The target was a DUF3291 domain-containing protein from Pseudonocardiaceae, possibly a single domain of the full protein. Its binding site combined loops, strands and helices, with hydrophobic side chains lying beside backbone groups available for hydrogen bonding.

Target sequence: MPRAFYHFTCEHRARSIQRSLELRPNRHPLLGHWLVWLTDLPQPDRWGLGLTSNWLTCDRTAVRVSVQPTDDIVRWSAWALWHKVPPVMLDVLHENARPEHWWVATVPLRISDVAAATSRGLRRTS

Starting sequence of the 65-residue minibinder: MTREELIEYLRENLEEIHEITKKQGLSMDIKEKLRKALDEGKDEETFELLKDFIKAGINGEDPNQ

The predicted pose of the binder on its target:
Amino acid sequence: MPRAFYHFTCEHRARSIQRSLELRPNRHPLLGHWLVWLTDLPQPDRWGLGLTSNWLTCDRTAVRVSVQPTDDIVRWSAWALWHKVPPVMLDVLHENARPEHWWVATVPLRISDVAAATSRGLRRTS
Amino acid sequence: MTREELIEYLRENLEEIHEITKKQGLSMDIKEKLRKALDEGKDEETFELLKDFIKAGINGEDPNQ
Repeated sequence: MPRAFYHFTCEHRARSIQRSLELRPNRHPLLGHWLVWLTDLPQPDRWGLGLTSNWLTCDRTAVRVSVQPTDDIVRWSAWALWHKVPPVMLDVLHENARPEHWWVATVPLRISDVAAATSRGLRRTS
Repeated sequence: MTREELIEYLRENLEEIHEITKKQGLSMDIKEKLRKALDEGKDEETFELLKDFIKAGINGEDPNQ
């Protein structure tokens, strides 16, 4: 079990999350399940998580929301197997991605931190 | 399930998908492009839009938050 989980989002959605102190499930439009989507990677995986998709109206690489581990958080691969996600959908979701880092929950999760993501290539620090 | 079966499933369910995406703040311009590509039988374009859409769906958020 990783020490922390992350959700990447845009500034205006992060303000709503900060007010509620919760990450709430969203219904995937084709899977039909209500899930909180998380990664165990602390930096945004732009292509793998679809953070820069043309279907999105805002930059989802702007803010990182952190969640502490709970028993409600399970690996995406295990969840997908148990819920028999169609193989063609898995192929699409996993293309150019690292799904071994994906985790999901079916209940709202209490957040532990909200921070600006370090997604800019302008500056490097050690 | 084949790619063709997934495309047909999307075609049959596009209005329900529209309601979900509208509530989650996803772009409606791309829905119209997807509908047009589906109607014109442009399988490659349809599948590329579909892949992007499926991936983007993991980034939706609760509309009441």

All structures and outcomes described here came from computation, and none was measured experimentally.

In the starting model, the binder's first helix lay along target Arg27, Pro29 and Leu30, and its second helix met target Trp55. The third helix reached toward target Trp37, Leu49 and Leu93, and a polar tail followed it. Each design was made from, and compared with, the parent sequence, meaning the best sequence up to that point. Substitutions always refer to the binder.

Design 1 combined L50Y and D52E in the third helix. Binder Leu50 had only grazed target Leu30, while Asp52 had hydrogen-bonded to target Ser53 and rested against Trp55. The design ranked worse. No reliable binding arrangement emerged, so the effects of the two larger side chains could not be traced.

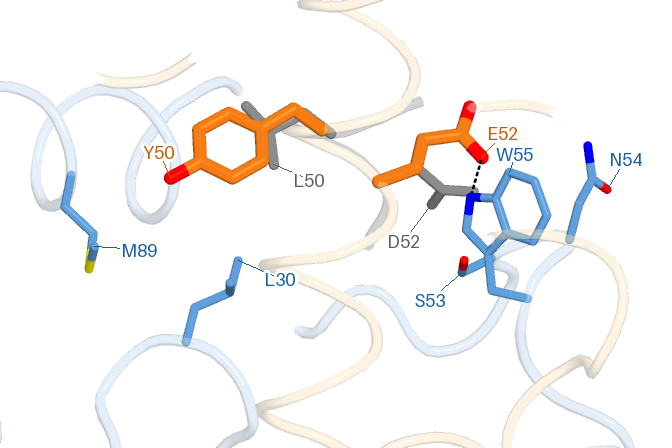
L50Y and D52E near target Leu30, Ser53 and Trp55, with old side chains in gray, new ones in orange and target residues in blue. Only one of the repeated predictions is pictured each time, with dashes for its possible hydrogen bonds; the text follows the consensus of the predictions, so the two can differ.

Design 2 placed D62H and Q65H in the tail. Binder Asp62 had touched target Arg24, and Gln65 had lain against target Ser16, Ile17 and Arg24, hydrogen-bonding to Ser20 and the Glu22 backbone. Predicted binding was essentially unchanged, and the parent sequence stayed. His62 still met target Arg24, while His65 bonded to target Arg13, suggesting that the tail could trade one polar partner for another.

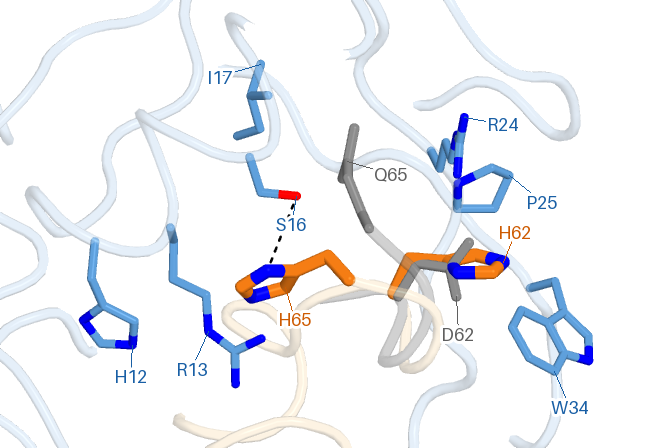
D62H and Q65H near target Arg13, Ser16 and Arg24.

Design 3 paired Q24R with E61D. Binder Gln24, in the first helix, had hydrogen-bonded to the backbone of target Arg27. Glu61, in the tail, had formed salt bridges with target Arg13 and Arg60 and hydrogen bonds with His7 and Thr9. The design ranked about the same and was not adopted. The new arginine bonded to the backbone of target Trp55, and Asp61 paired with target Arg27, perhaps offsetting the lost interactions.

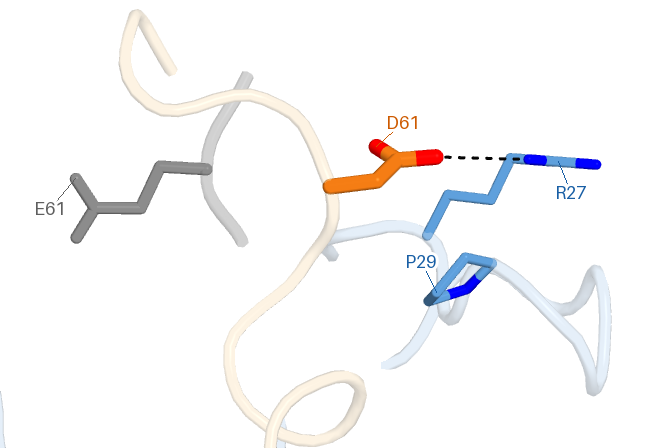
E61D near target Arg27 and Pro29, with the old binder superimposed on the new pose.

Design 4 introduced T2S and K55N. Binder Thr2, near the amino terminus, had brushed target Val88, while Lys55, in the third helix, had hydrogen-bonded to the backbone of target Gly48, Leu93 and Glu95. The pair was predicted to weaken binding. The model gave no dependable pose. Asparagine may have been too short to replace lysine, although T2S could also have contributed.

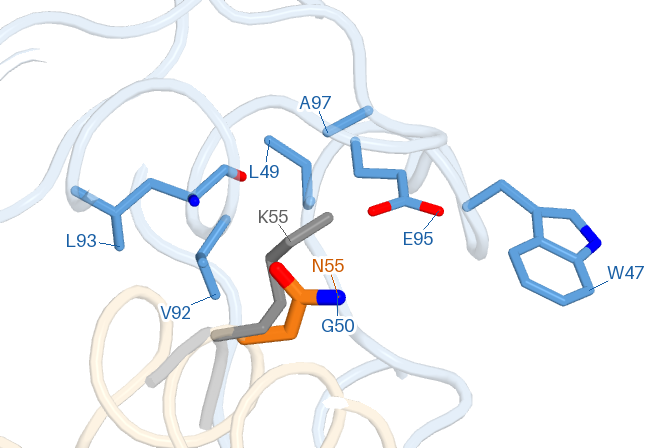
K55N near target Gly50, Leu93 and Glu95.

Design 5 carried A56R alone. Binder Ala56, in the third helix, had sat against target Trp55 and Leu56. The substitution was predicted to destabilize the complex. The binder could not be placed with confidence, plausibly because a long, charged side chain was hard to accommodate where a methyl group had fitted.

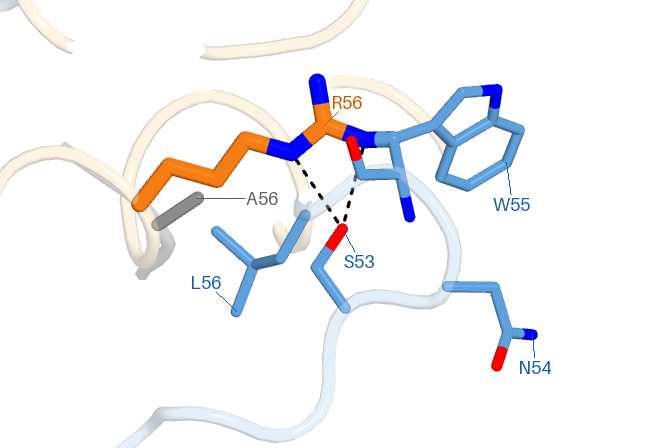
A56R near target Trp55 and Leu56.

Design 6 combined Q24H and L49V. Binder Gln24 had bonded to the backbone of target Arg27, and binder Leu49, in the third helix, had lightly touched target Trp55. Predicted binding was reduced. The pose was too uncertain to show which substitution was responsible.

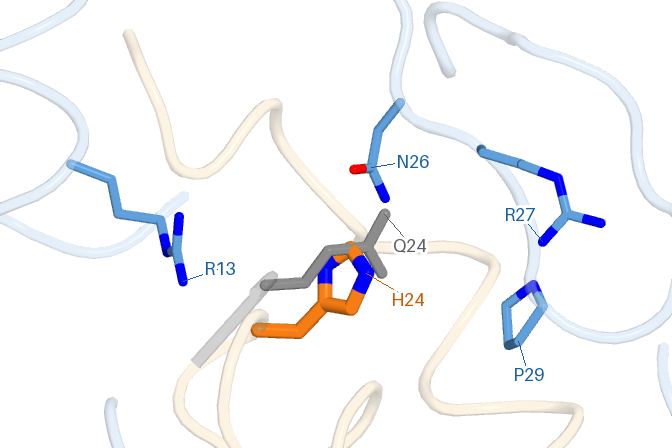
Q24H near target Asn26, Arg27 and Pro29.

Design 7 made two hydrophobic exchanges, I30L and I58M. Binder Ile30, in the second helix, had lain against target Asn54 and Trp55, and Ile58, in the third, against target Trp37 and Leu49. The design ranked better and became the parent sequence. Binder Leu30 kept the same partners, while Met58 extended its reach to target Leu93 and Trp102. Flexible methionine probably filled this hydrophobic pocket more fully, though neither substitution was tested alone. Binder Leu26 and Lys31 also met target Trp55, while Lys55 lost its bond to target Glu95.

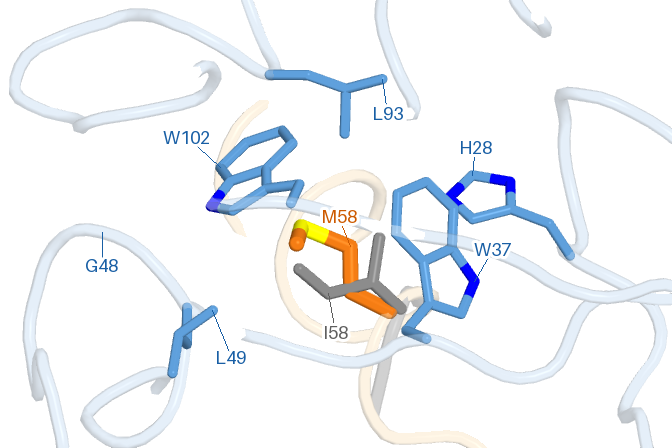
I58M among target Trp37, Leu49, Leu93 and Trp102.

Design 8 brought together G25H and K55V. The backbone of binder Gly25, in the loop after the first helix, had bonded to target Thr57, and Lys55 had bonded to the backbone of target Gly48 and Leu93. The design was predicted to weaken binding. His25 preserved the backbone bond, but Val55 touched only target Gly50. As with asparagine, the likely problem was the loss of lysine's reach and charged tip.

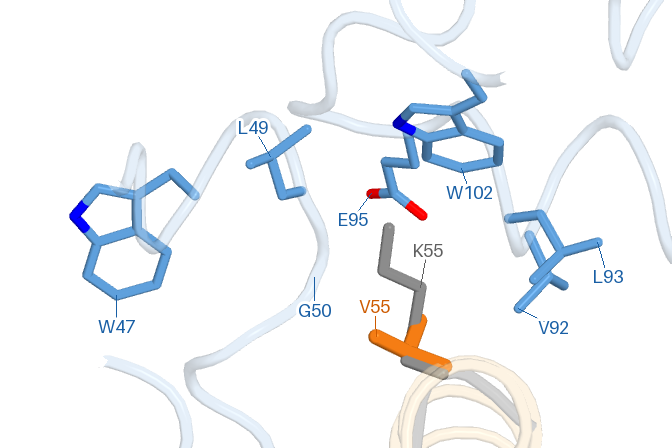
K55V near target Gly50, Val92 and Leu93.

Design 9 contained L30T and F53D. Binder Leu30 had contacted target Asn54 and Trp55, and Phe53, in the third helix, had covered target Pro29 and Trp55. Predicted binding was greatly reduced. Neither new residue held a persistent contact, and binder Lys31 and Leu34 also left target Trp55. Small polar groups were probably poor partners for its broad indole ring.

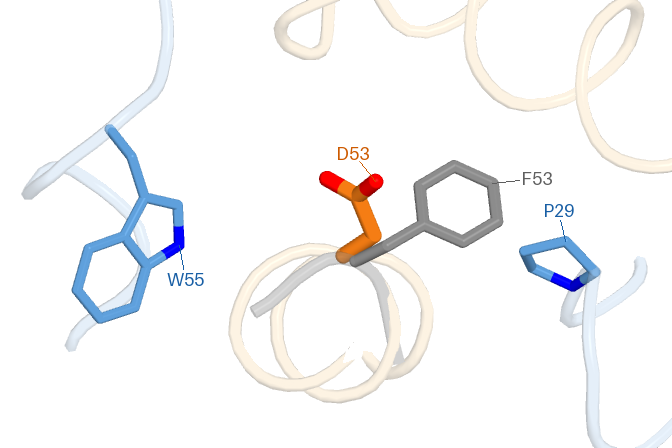
F53D near target Pro29 and Trp55.

Design 10 combined F53K and K55E. Binder Phe53 had lain against target Pro29 and Trp55, and Lys55 had bonded to the backbone of target Gly48 and Leu93. This design ranked far worse. No trustworthy pose was found. Chemically, lysine would bring charge to a hydrophobic patch, and glutamate could not donate hydrogen bonds to backbone carbonyls, so both may have contributed.

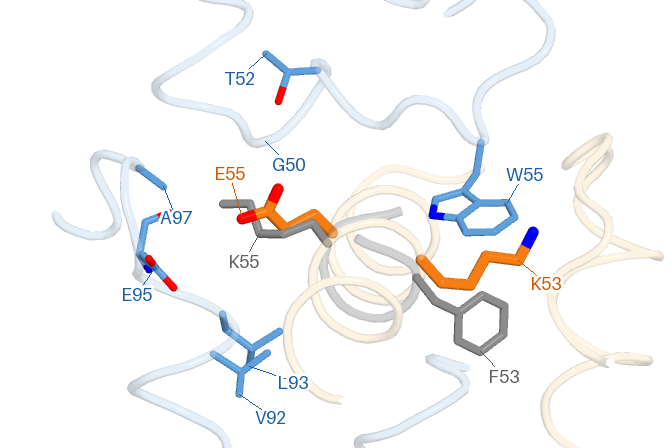
F53K and K55E near target Gly50, Trp55, Leu93 and Glu95.

Design 11 put G57H and M58F at the end of the third helix. Binder Gly57 had made a backbone hydrogen bond to target Asn26, and Met58 had occupied the pocket of target Trp37, Leu49, Leu93 and Trp102. The pair was predicted to destabilize the complex. His57 met target His28 and Pro29 but lacked the Asn26 bond, and Phe58 no longer reached target Leu93. Binder Lys55 also lost its hydrogen bonds to the target backbone, suggesting that the rings had displaced this segment.

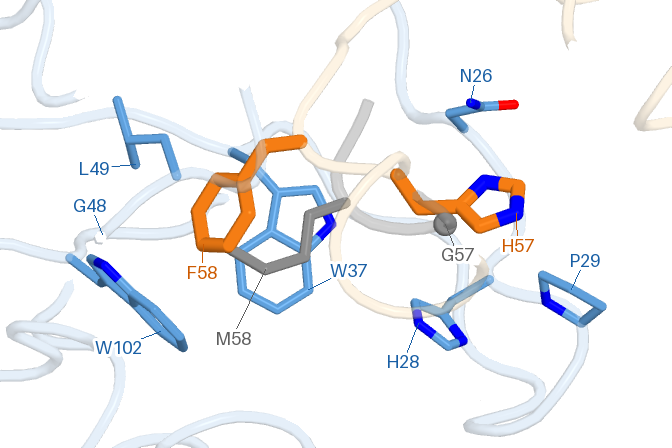
G57H and M58F near target Asn26, His28, Trp37 and Trp102.

Design 12 tested L34N alone. Binder Leu34, in the second helix, had rested against target Trp55. The substitution was predicted to weaken binding greatly. Asn34 made no lasting target contact, and binder Leu26 and Lys31 lost Trp55 too. Leucine may have supported the whole cluster around that ring, and asparagine is also less suited to a helix.

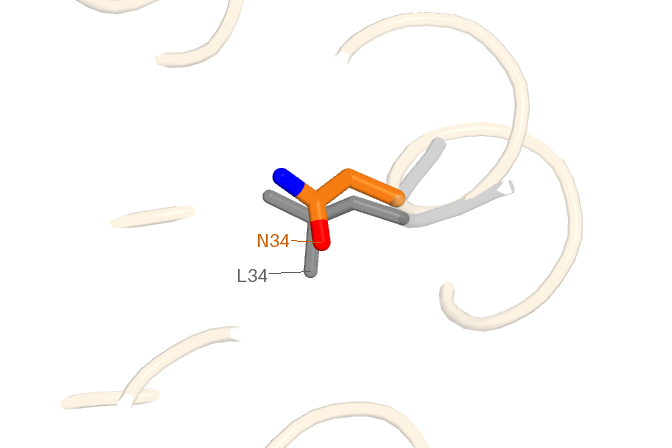
L34N, with the old binder superimposed on the new pose and no target residue near enough to draw.

Design 13 exchanged the tail's acidic residues through E61D and D62E. Binder Glu61 had bonded to target Thr9 and formed a salt bridge with Arg13, while Asp62 had skimmed target Arg24, Pro25 and Asn26. The design ranked worse. Asp61 kept both interactions and added others, Glu62 remained peripheral, and binder Gln65 lost target Glu22 and Arg24. These contacts did not clearly explain the result.

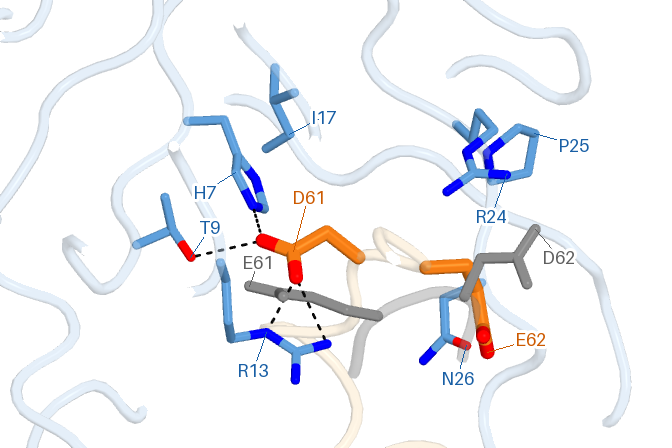
E61D and D62E near target Thr9, Arg13 and Arg24.

Design 14 paired D52Q with A56R. Binder Asp52 had hydrogen-bonded to target Ser53 and the Asn54 backbone, and both it and Ala56 had touched target Trp55. Predicted binding was reduced. Gln52 lost those hydrogen bonds, while Arg56 found target Gly50, Thr52, Ser53, Leu56 and Arg60. Binder Lys31 and Leu34 left target Trp55, so accommodating arginine may have cost more than its new contacts returned, consistent with design 5.

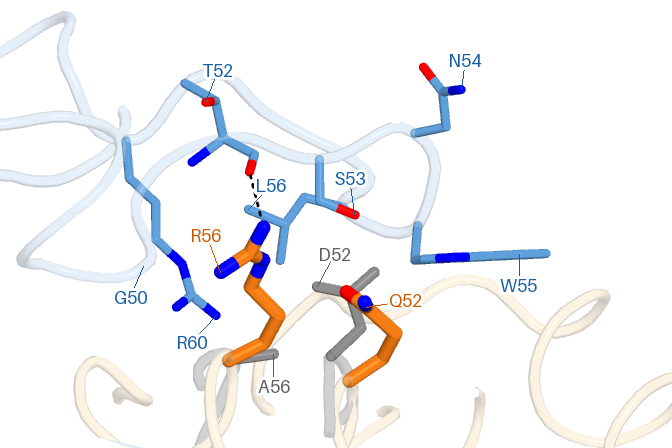
D52Q and A56R near target Thr52, Ser53, Trp55 and Arg60.

Design 15 introduced K51Y and D52L. Binder Lys51, in the third helix, had touched target Val92 and formed a salt bridge with Glu95, and Asp52 had bonded to target Ser53 and Asn54. The pair was predicted to destabilize the complex severely. Tyr51 made only glancing contacts, Leu52 touched just target Trp55, and binder Lys31 and Leu34 again lost that ring. Aspartate may have helped position this target loop, since designs with glutamate, glutamine or leucine in its place all ranked lower.

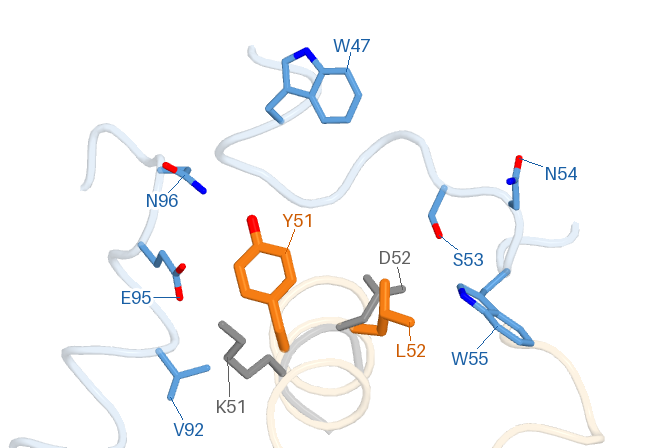
K51Y and D52L near target Ser53, Trp55, Val92 and Glu95.

Design 16 carried the single substitution K31M. Binder Lys31, in the second helix, had lain against target Trp55. The design ranked far better and became the parent sequence. Met31 kept the same partner, while binder Leu6, Ile17 and Ile20 gained contacts with target Met89, Leu30 and Arg27, respectively. Some loop contacts were lost, including the bond from binder Gly25 to target Thr57. Methionine probably offered the indole a similarly long, flexible chain without the cost of shielding a charge from water.

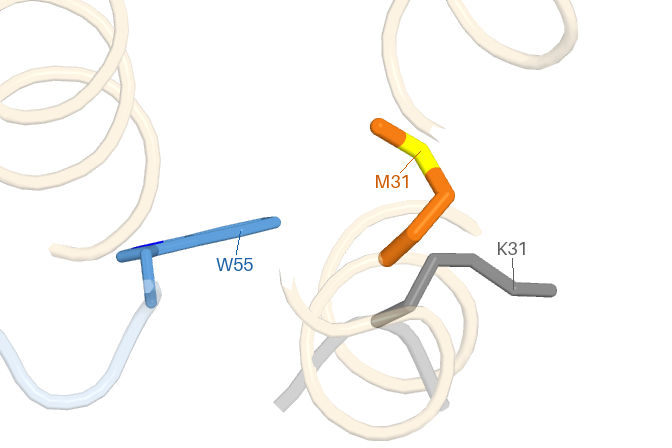
K31M beside target Trp55.

Design 17 combined L6R and I54V. Binder Leu6, in the first helix, had touched target Val88 and Met89. Ile54, in the third, had contacted target Leu30, Val92 and Leu93 and made a backbone bond to His28. Predicted binding was reduced. Val54 retained these partners, whereas Arg6 traded hydrophobic packing for a bond to the target Val88 backbone. That trade was a plausible cause, though the smaller valine may also have fitted less snugly.

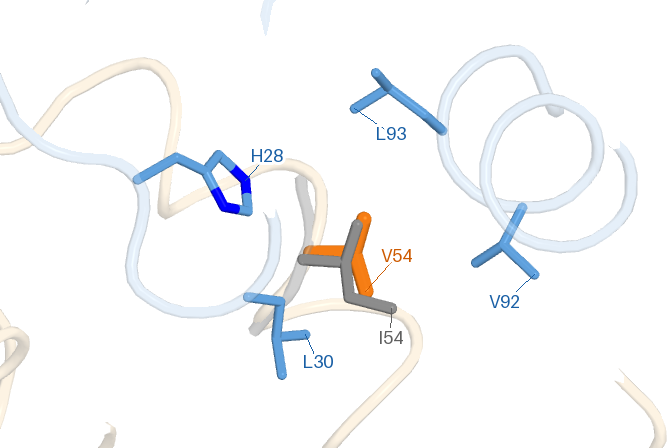
I54V among target His28, Leu30, Val92 and Leu93.

Design 18 made the substitutions K51S and F53L. Binder Lys51 had touched target Val92 and paired with Glu95, and Phe53 had contacted target Pro29, Leu30 and Trp55. The pair was predicted to strengthen binding and was kept. Ser51 stayed against target Val92 without the salt bridge, and Leu53 kept target Leu30 and Trp55. Binder Thr21 gained target Trp55, and Ile54 packed against target His28. Smaller side chains may have allowed a closer fit, with leucine preserving the hydrophobic character that aspartate and lysine lacked, but the two effects were not separated.

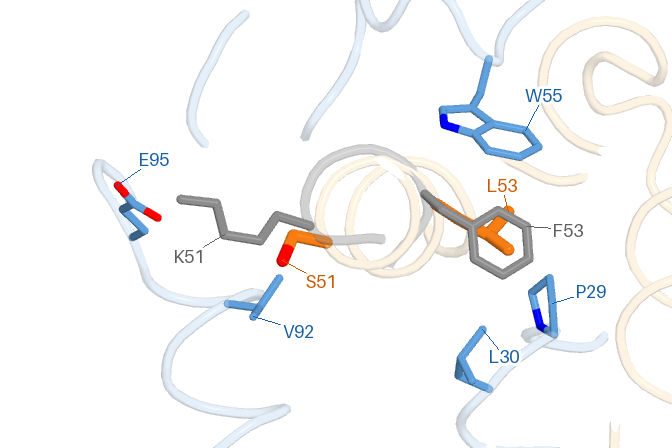
K51S and F53L near target Leu30, Trp55, Val92 and Glu95.

Design 18 was the best overall, carrying I30L, K31M, K51S, F53L and I58M. It ranked far better than the starting sequence, and its interface was modelled with confidence.

Final sequence: MTREELIEYLRENLEEIHEITKKQGLSMDLMEKLRKALDEGKDEETFELLSDLIKAGMNGEDPNQ

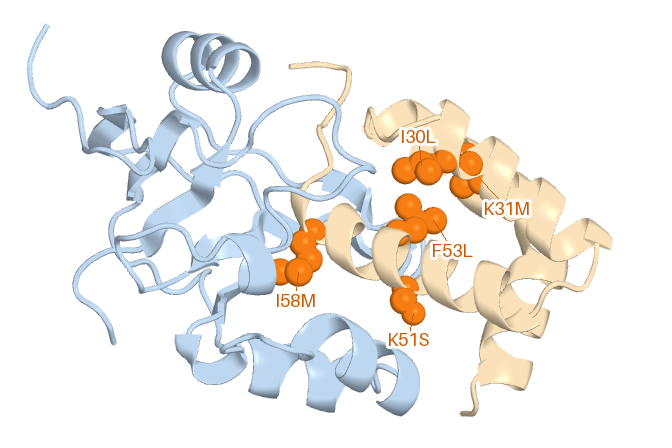
The final complex, with the target in pale blue, the binder in pale orange and side chains differing from the start as orange spheres.

The predictions favored, above all, hydrophobic packing around target Trp55: leucine at binder positions 30 and 53, methionine at 31 and a small alanine at 56. They also favored keeping Leu34 and Asp52, although neither was among the final model's direct contacts. The pocket of target Trp37, Leu49, Leu93 and Trp102 suited a flexible methionine at binder position 58. Nearby, the better designs retained binder Lys55 and Gly57 for hydrogen bonds to the target backbone, and Leu6 and Ile54 for hydrophobic contact. The salt bridge from binder position 51 was dispensable, and the tail tolerated some changes without gaining from any.

The predictions disfavored arginine at binder position 56 and asparagine at 34. With less certainty, because these substitutions came in pairs, they also argued against polar or charged residues at 6, 30 and 53, rings at 51, 57 and 58, and any of the tested replacements for Asp52 or Lys55.